# Designing a minibinder for thioredoxin domain-containing protein 17

The chemical problem at this site is one of mixed character: oily side chains lie among charged ones, and a binder must displace water from the former without stranding the latter. The target is thioredoxin domain-containing protein 17 from Endopterygota, and the binder has 72 residues. All structures here are computed, and the binding outcomes are drawn from those models, not from measurements.

Target sequence: MVIQHNVKGYEAFTKLVEELESNADGQPIHVLFSGGKDETGASWCPYCVKAEPVVHDALPKAPEKSHFIHVDVGERAYWKDLNCPFRKDPNTHLIFLPTLLRWKSPQRLDGERVSNKDLVEMIFEDED

Starting binder: GIEDLNKEEKKILKKWMEKFVKAYKKSKKDSALKEVYKEVLKDKKIKKVLAKMNMTPYTFYAIMKILIKKAN

Folding the sequences together gives this model.
Amino acid sequence: MVIQHNVKGYEAFTKLVEELESNADGQPIHVLFSGGKDETGASWCPYCVKAEPVVHDALPKAPEKSHFIHVDVGERAYWKDLNCPFRKDPNTHLIFLPTLLRWKSPQRLDGERVSNKDLVEMIFEDED
Amino acid sequence: GIEDLNKEEKKILKKWMEKFVKAYKKSKKDSALKEVYKEVLKDKKIKKVLAKMNMTPYTFYAIMKILIKKAN
Repeated sequence: MVIQHNVKGYEAFTKLVEELESNADGQPIHVLFSGGKDETGASWCPYCVKAEPVVHDALPKAPEKSHFIHVDVGERAYWKDLNCPFRKDPNTHLIFLPTLLRWKSPQRLDGERVSNKDLVEMIFEDED
Repeated sequence: GIEDLNKEEKKILKKWMEKFVKAYKKSKKDSALKEVYKEVLKDKKIKKVLAKMNMTPYTFYAIMKILIKKAN
């Protein structure tokens, strides 16, 4: 069973992922970056809304005792700012939302590709 | 996407897709696909083509692996 986490914002994400790196015992950490949701539960990011159920349905393919972090990057204006730390941080270097990646590894999908069941399952199952 | 590529860039993309197909046909091993992926990482021309498609080398490899495995 994958261990699931939900965080909002860059500071909370970096604090969590640094703690997990220290304690993951070599287990992979997968991260889904999504736009925030309004009071109706709808994200300002339509591609994120489409991808979220695909990613969650694929979680059983993730390695046992691995970690999955769902990150709410915040409001649209915050994300659109080119100085957004999610864009500038070399470990995330986000260009599009949603982005699904394996932390500090080359495995990464973005945009509409995060709604492709086969690709998402492959990222979780990839042993390298 | 692929529609953003000129004729030469499409030719480069096709060459690399064929490398994946040929490598798997020869050995039938996933490791052959991974070796072609390692070659992609070292080639500036294909990396430029993939970047223009908003595609990382890993995504390209993943797509090729899925397509090839489904065809076999």

Each step mutates the binder and compares the result with the parent sequence, the best design up to that point.

## Step 1

Q: Give me a call on Tyr58Phe + Ala62Met: keep, cut, or indifferent?

A: Cut; predicted binding worsens. The mutations remove a hydroxyl and add a long nonpolar side chain in the binder's fourth helix. Neither parent nor variant docks reliably, so contacts cannot explain the decline.

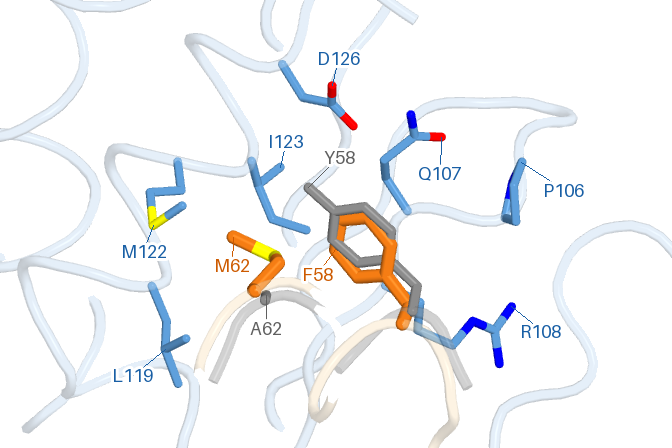
Tyr58Phe + Ala62Met near target Gln107, Met122 and Ile123, with old side chains gray, new ones orange and target residues blue. Dashes in these pictures mark polar contacts in a single prediction; a bond that most other predictions lack is treated as absent in the text.

## Step 2

Q: Is the Ile63Lys variant predicted to be the better binder?

A: No, predicted worse. A positive charge replaces a branched hydrocarbon in the fourth helix. Losing nonpolar surface may hurt, but the placement remains too uncertain to tell.

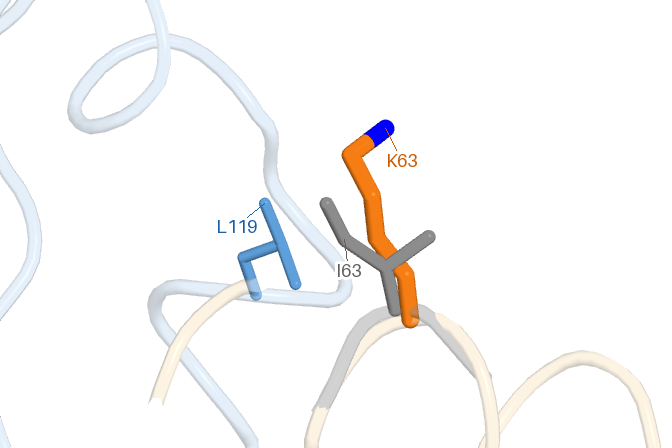
Ile63Lys with target Leu119.

## Step 3

Q: If you tried Tyr58Asp + Lys70Leu, what would you anticipate?

A: A decline in predicted binding. The same helix trades an aromatic ring for an acid and a lysine for a leucine, again without a trustworthy binding mode.

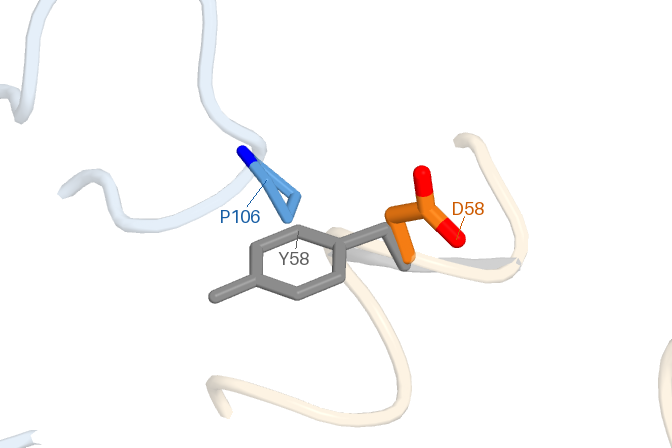
Tyr58Asp with target Pro106, the old binder laid onto the new pose.

## Step 4

Q: Would Asn54Asp + Thr56Ser be expected to raise or lower binding?

A: Lower it, most likely. The loop before the fourth helix gains a negative charge and loses a methyl group. No dependable contacts emerge to say why that hurts.

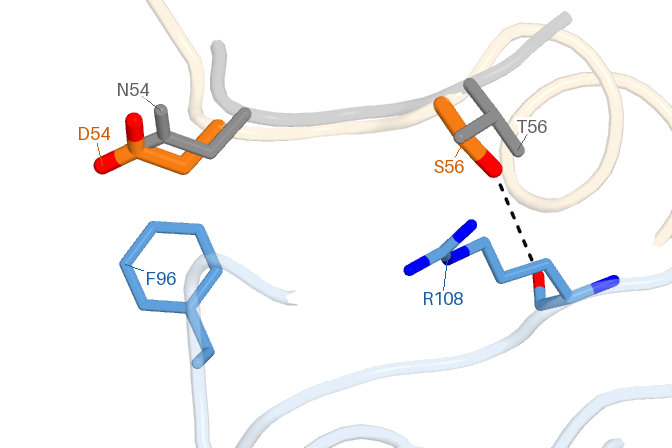
Asn54Asp + Thr56Ser with target Phe96 and Arg108.

## Step 5

Q: Is predicted binding diminished in the Thr56Asp + Ala62Glu variant?

A: Yes, diminished. Acids enter both the loop and the fourth helix. Burying them could be costly, but their surroundings are unresolved.

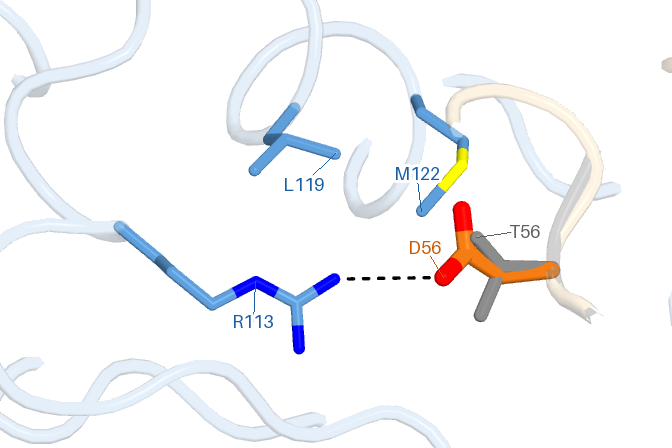
Thr56Asp with target Arg113, Leu119 and Met122, the old binder laid onto the new pose.

## Step 6

Q: What is the call on Lys70Ser: keep, cut, or indifferent?

A: Cut; modelled binding worsens. Serine removes a charge near the end of the fourth helix, and the docking stays ambiguous. The starting design remains the parent sequence.

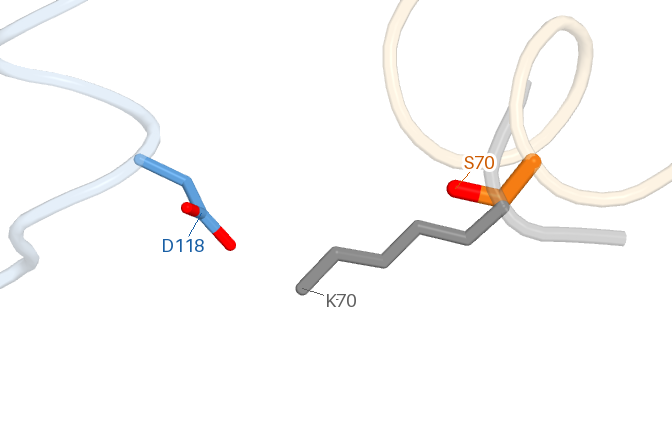
Lys70Ser with target Asp118.

## Step 7

Q: Is Glu35Lys + Tyr58Phe predicted to bind better than the parent sequence?

A: Yes, predicted better, and both mutations carry forward. The binder now settles into a defined position, with Phe58 against target Gln107, Leu109, Met122, Ile123 and Asp126. A ring without a hydroxyl plausibly suits this largely nonpolar patch.

Lys35, in the second helix, makes no lasting contact, though reversing its charge could help near the target's acidic tail. Phe58 also appears in the losing pair of step 1, so neither mutation earns sole credit.

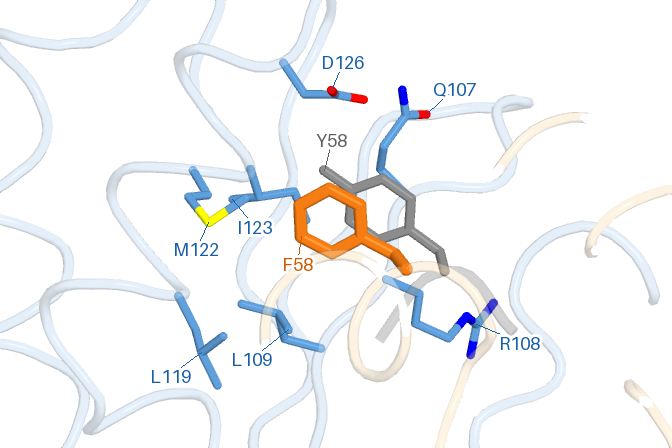
Tyr58Phe among target Gln107, Leu109, Met122, Ile123 and Asp126.

## Step 8

Q: What outcome would you anticipate from Asn54His + Thr59Ser?

A: A large predicted improvement, and both are kept. In the loop, Asn54 rests on target Phe96, whereas His54 hydrogen-bonds through its backbone to target Arg113. In the fourth helix, Thr59 leans on Arg113, while the smaller Ser59 only grazes target Arg108, Leu109 and Arg113.

Binder Ile63 also gains contact with target Leu119. The helix may be seating better, but the two mutations' contributions cannot be separated.

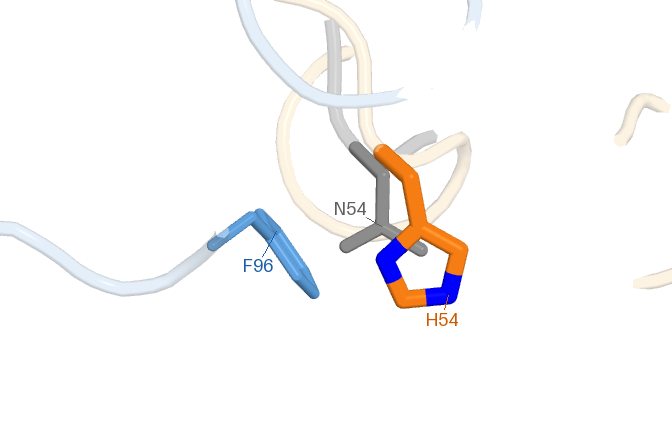
Asn54His with target Phe96.

## Step 9

Q: Relative to the parent sequence, would Tyr37Trp raise or lower binding?

A: The prediction is that it raises it, so Trp37 stays. From the second helix, tyrosine just brushes target Pro106 and Gln107, while tryptophan lies against both. The broader ring probably fills a gap, and proline makes a good partner for an aromatic face.

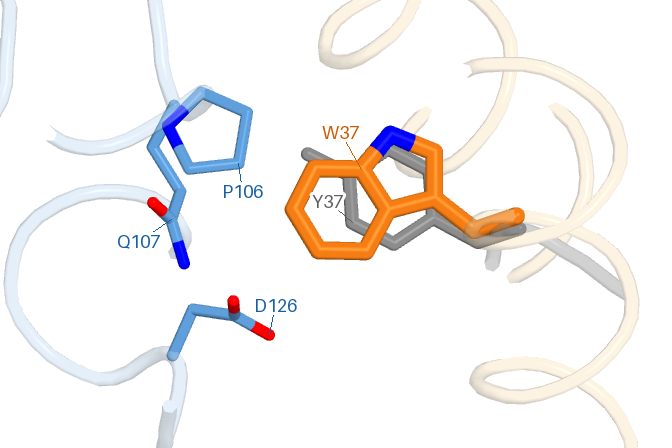
Tyr37Trp with target Pro106, Gln107 and Asp126.

## Step 10

Q: Is modelled binding diminished in the Phe58Ala variant?

A: Yes, greatly, and the variant is dropped. Without the ring that meets target Gln107, Leu109, Met122, Ile123 and Asp126, the binder no longer docks convincingly. This single mutation points to Phe58 as an anchor, covering surface that a methyl group cannot.

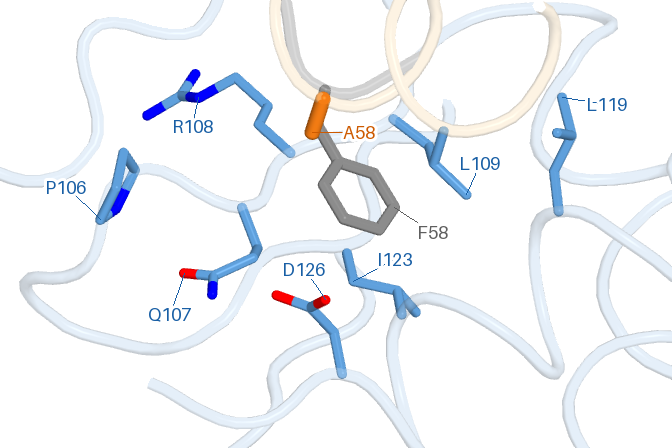
Phe58Ala near target Gln107, Leu109 and Ile123, the variant laid onto the earlier design's pose.

## Step 11

Q: Give me a call on Thr56Gln + Ile66Leu: keep, cut, or indifferent?

A: Indifferent; predicted binding is about flat, and the parent sequence stands. In the loop, Gln56 still lies against target Arg108 but exchanges threonine's hydrogen bond to that residue's backbone for one to target Asp110. In the fourth helix, Leu66 retains contact with target Met122 and adds Asp118. These may be even trades, or a gain may mask a loss.

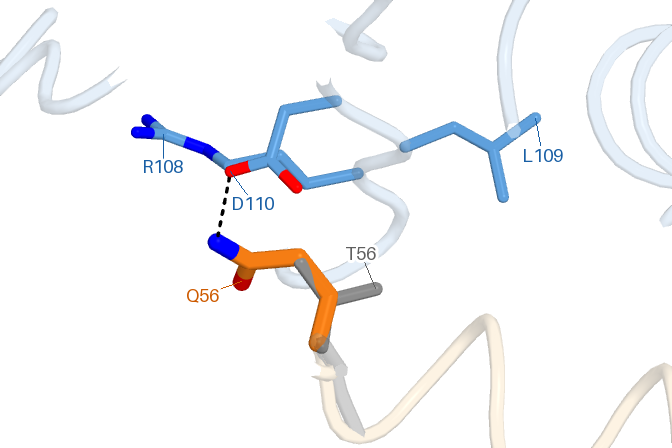
Thr56Gln with target Arg108, Leu109 and Asp110.

## Step 12

Q: Is the Met55Asp variant predicted to be the better binder?

A: Yes, predicted better, and it becomes the parent sequence. Methionine in this loop simply rests against target Arg113, whereas aspartate forms a salt bridge with it. Binder Thr56 also picks up contact with target Asp110, while His54 loses its backbone bond to Arg113. The charge pairing apparently outweighs that loss.

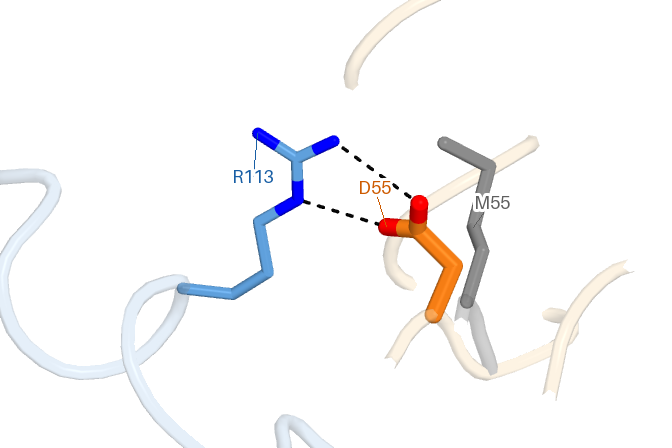
Met55Asp with target Arg113.

## Step 13

Q: If you tried Ala62Met + Ile66Phe, what would you anticipate?

A: A steep decline in predicted binding, so neither is kept. Both original residues sit against target Met122. Met62 reaches further, to Gln107, Leu109 and Ile123, and Phe66 to Asp118 and Leu119, but the binder shifts.

Binder Lys34 loses its bonds to target Asp126 and Glu127, Trp37 leaves target Gln107, and binder Asp30 approaches the like charge of target Asp128. The added bulk probably pushes the binder out of place. Ala62Met also features in the decline of step 1, but is never tested alone.

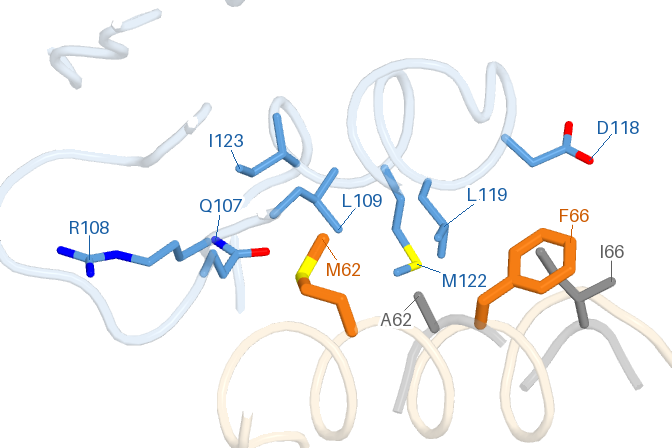
Ala62Met + Ile66Phe with target Gln107, Leu109, Leu119, Met122 and Ile123.

## Step 14

Q: Would Asp55Glu + Ser59Ala be expected to raise or lower binding?

A: Neither; it likely stays about the same, and the parent sequence is retained. Glu55 preserves the salt bridge to target Arg113, and Ala59, like serine, only skims Arg108, Leu109 and Arg113. Binder Thr56 loses contact with target Asp110. Charge at 55 and small size at 59 seem to matter more than exact identity.

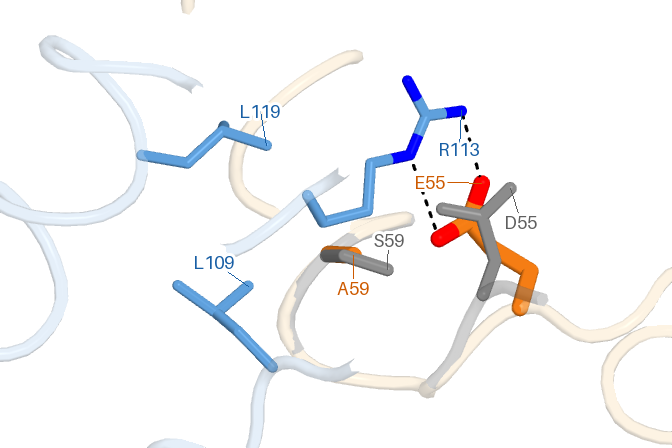
Asp55Glu + Ser59Ala with target Leu109, Arg113 and Leu119.

## Step 15

Q: Is predicted binding diminished in the Ala51Glu + Phe58Leu variant?

A: Yes, sharply, and the pair is discarded. Ala51, in the third helix, grazes target Phe96, and Phe58 covers the patch around Leu109 and Ile123. With glutamate and leucine there, no reliable binding mode remains. Given step 10, leucine may be a poor substitute for the ring, though the new acid could also contribute.

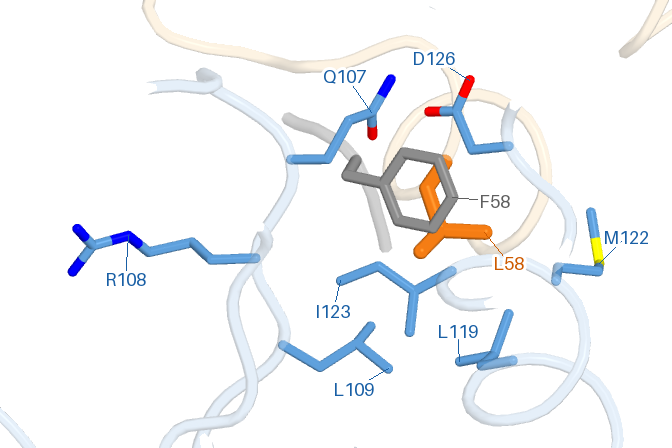
Phe58Leu with target Gln107, Leu109, Met122, Ile123 and Asp126.

## Step 16

Q: What is the call on Lys34Leu + Ala51Lys: keep, cut, or indifferent?

A: Cut; predicted binding worsens greatly. Lys34, in the second helix, forms a salt bridge with target Asp126 and a hydrogen bond to the backbone of Glu127. Leucine can make neither and merely lies against Asp128. Position 51 trades its light touch on target Phe96 for contact with Ile95. The lost polar bonds are the likelier cause, though neither mutation is isolated.

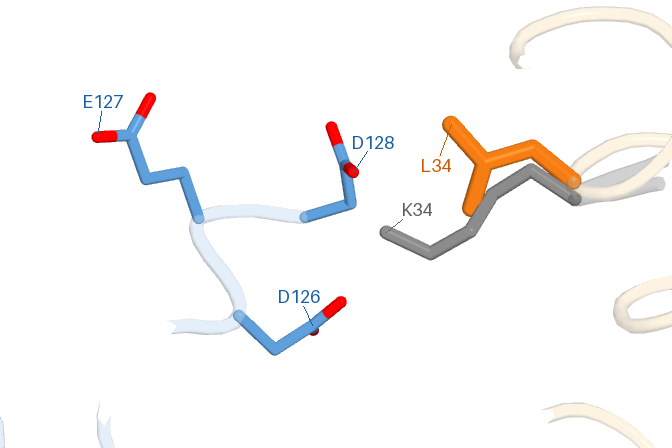
Lys34Leu with target Asp126, Glu127 and Asp128.

## The resulting design

The best design comes from step 12 and carries Glu35Lys + Tyr37Trp + Asn54His + Met55Asp + Tyr58Phe + Thr59Ser. It is predicted to bind far better than the start, with a confidently modelled interface.

Final binder: GIEDLNKEEKKILKKWMEKFVKAYKKSKKDSALKKVWKEVLKDKKIKKVLAKMHDTPFSFYAIMKILIKKAN

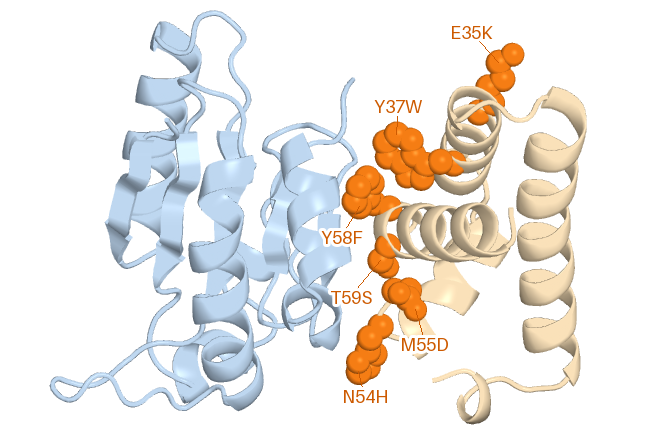
The whole final complex, with the target pale blue, the binder pale orange and side chains that differ from the start as orange spheres.

## What this target wants

The predictions favor phenylalanine at binder position 58, against target Leu109, Met122 and Ile123, and tryptophan at 37, over target Pro106 and Gln107. Binder Leu41 adds contact with Pro106, His54 with Phe96, and Ile63 with Arg113 and Leu119, while Ala62, Lys65 and Ile66 gather around Met122.

Around this packing, the models favor complementary polar groups: an acid at 55 for target Arg113, lysine at 34 for Asp126 and the Glu127 backbone, and a hydrogen-bonding residue at 56 beside Arg108 and Asp110. A small side chain appears to suit 59.

The predictions argue against shrinking the ring at 58 or enlarging 62 and 66 together and, less directly, against removing the charge at 34. Extra contacts appear not to pay when they displace existing ones.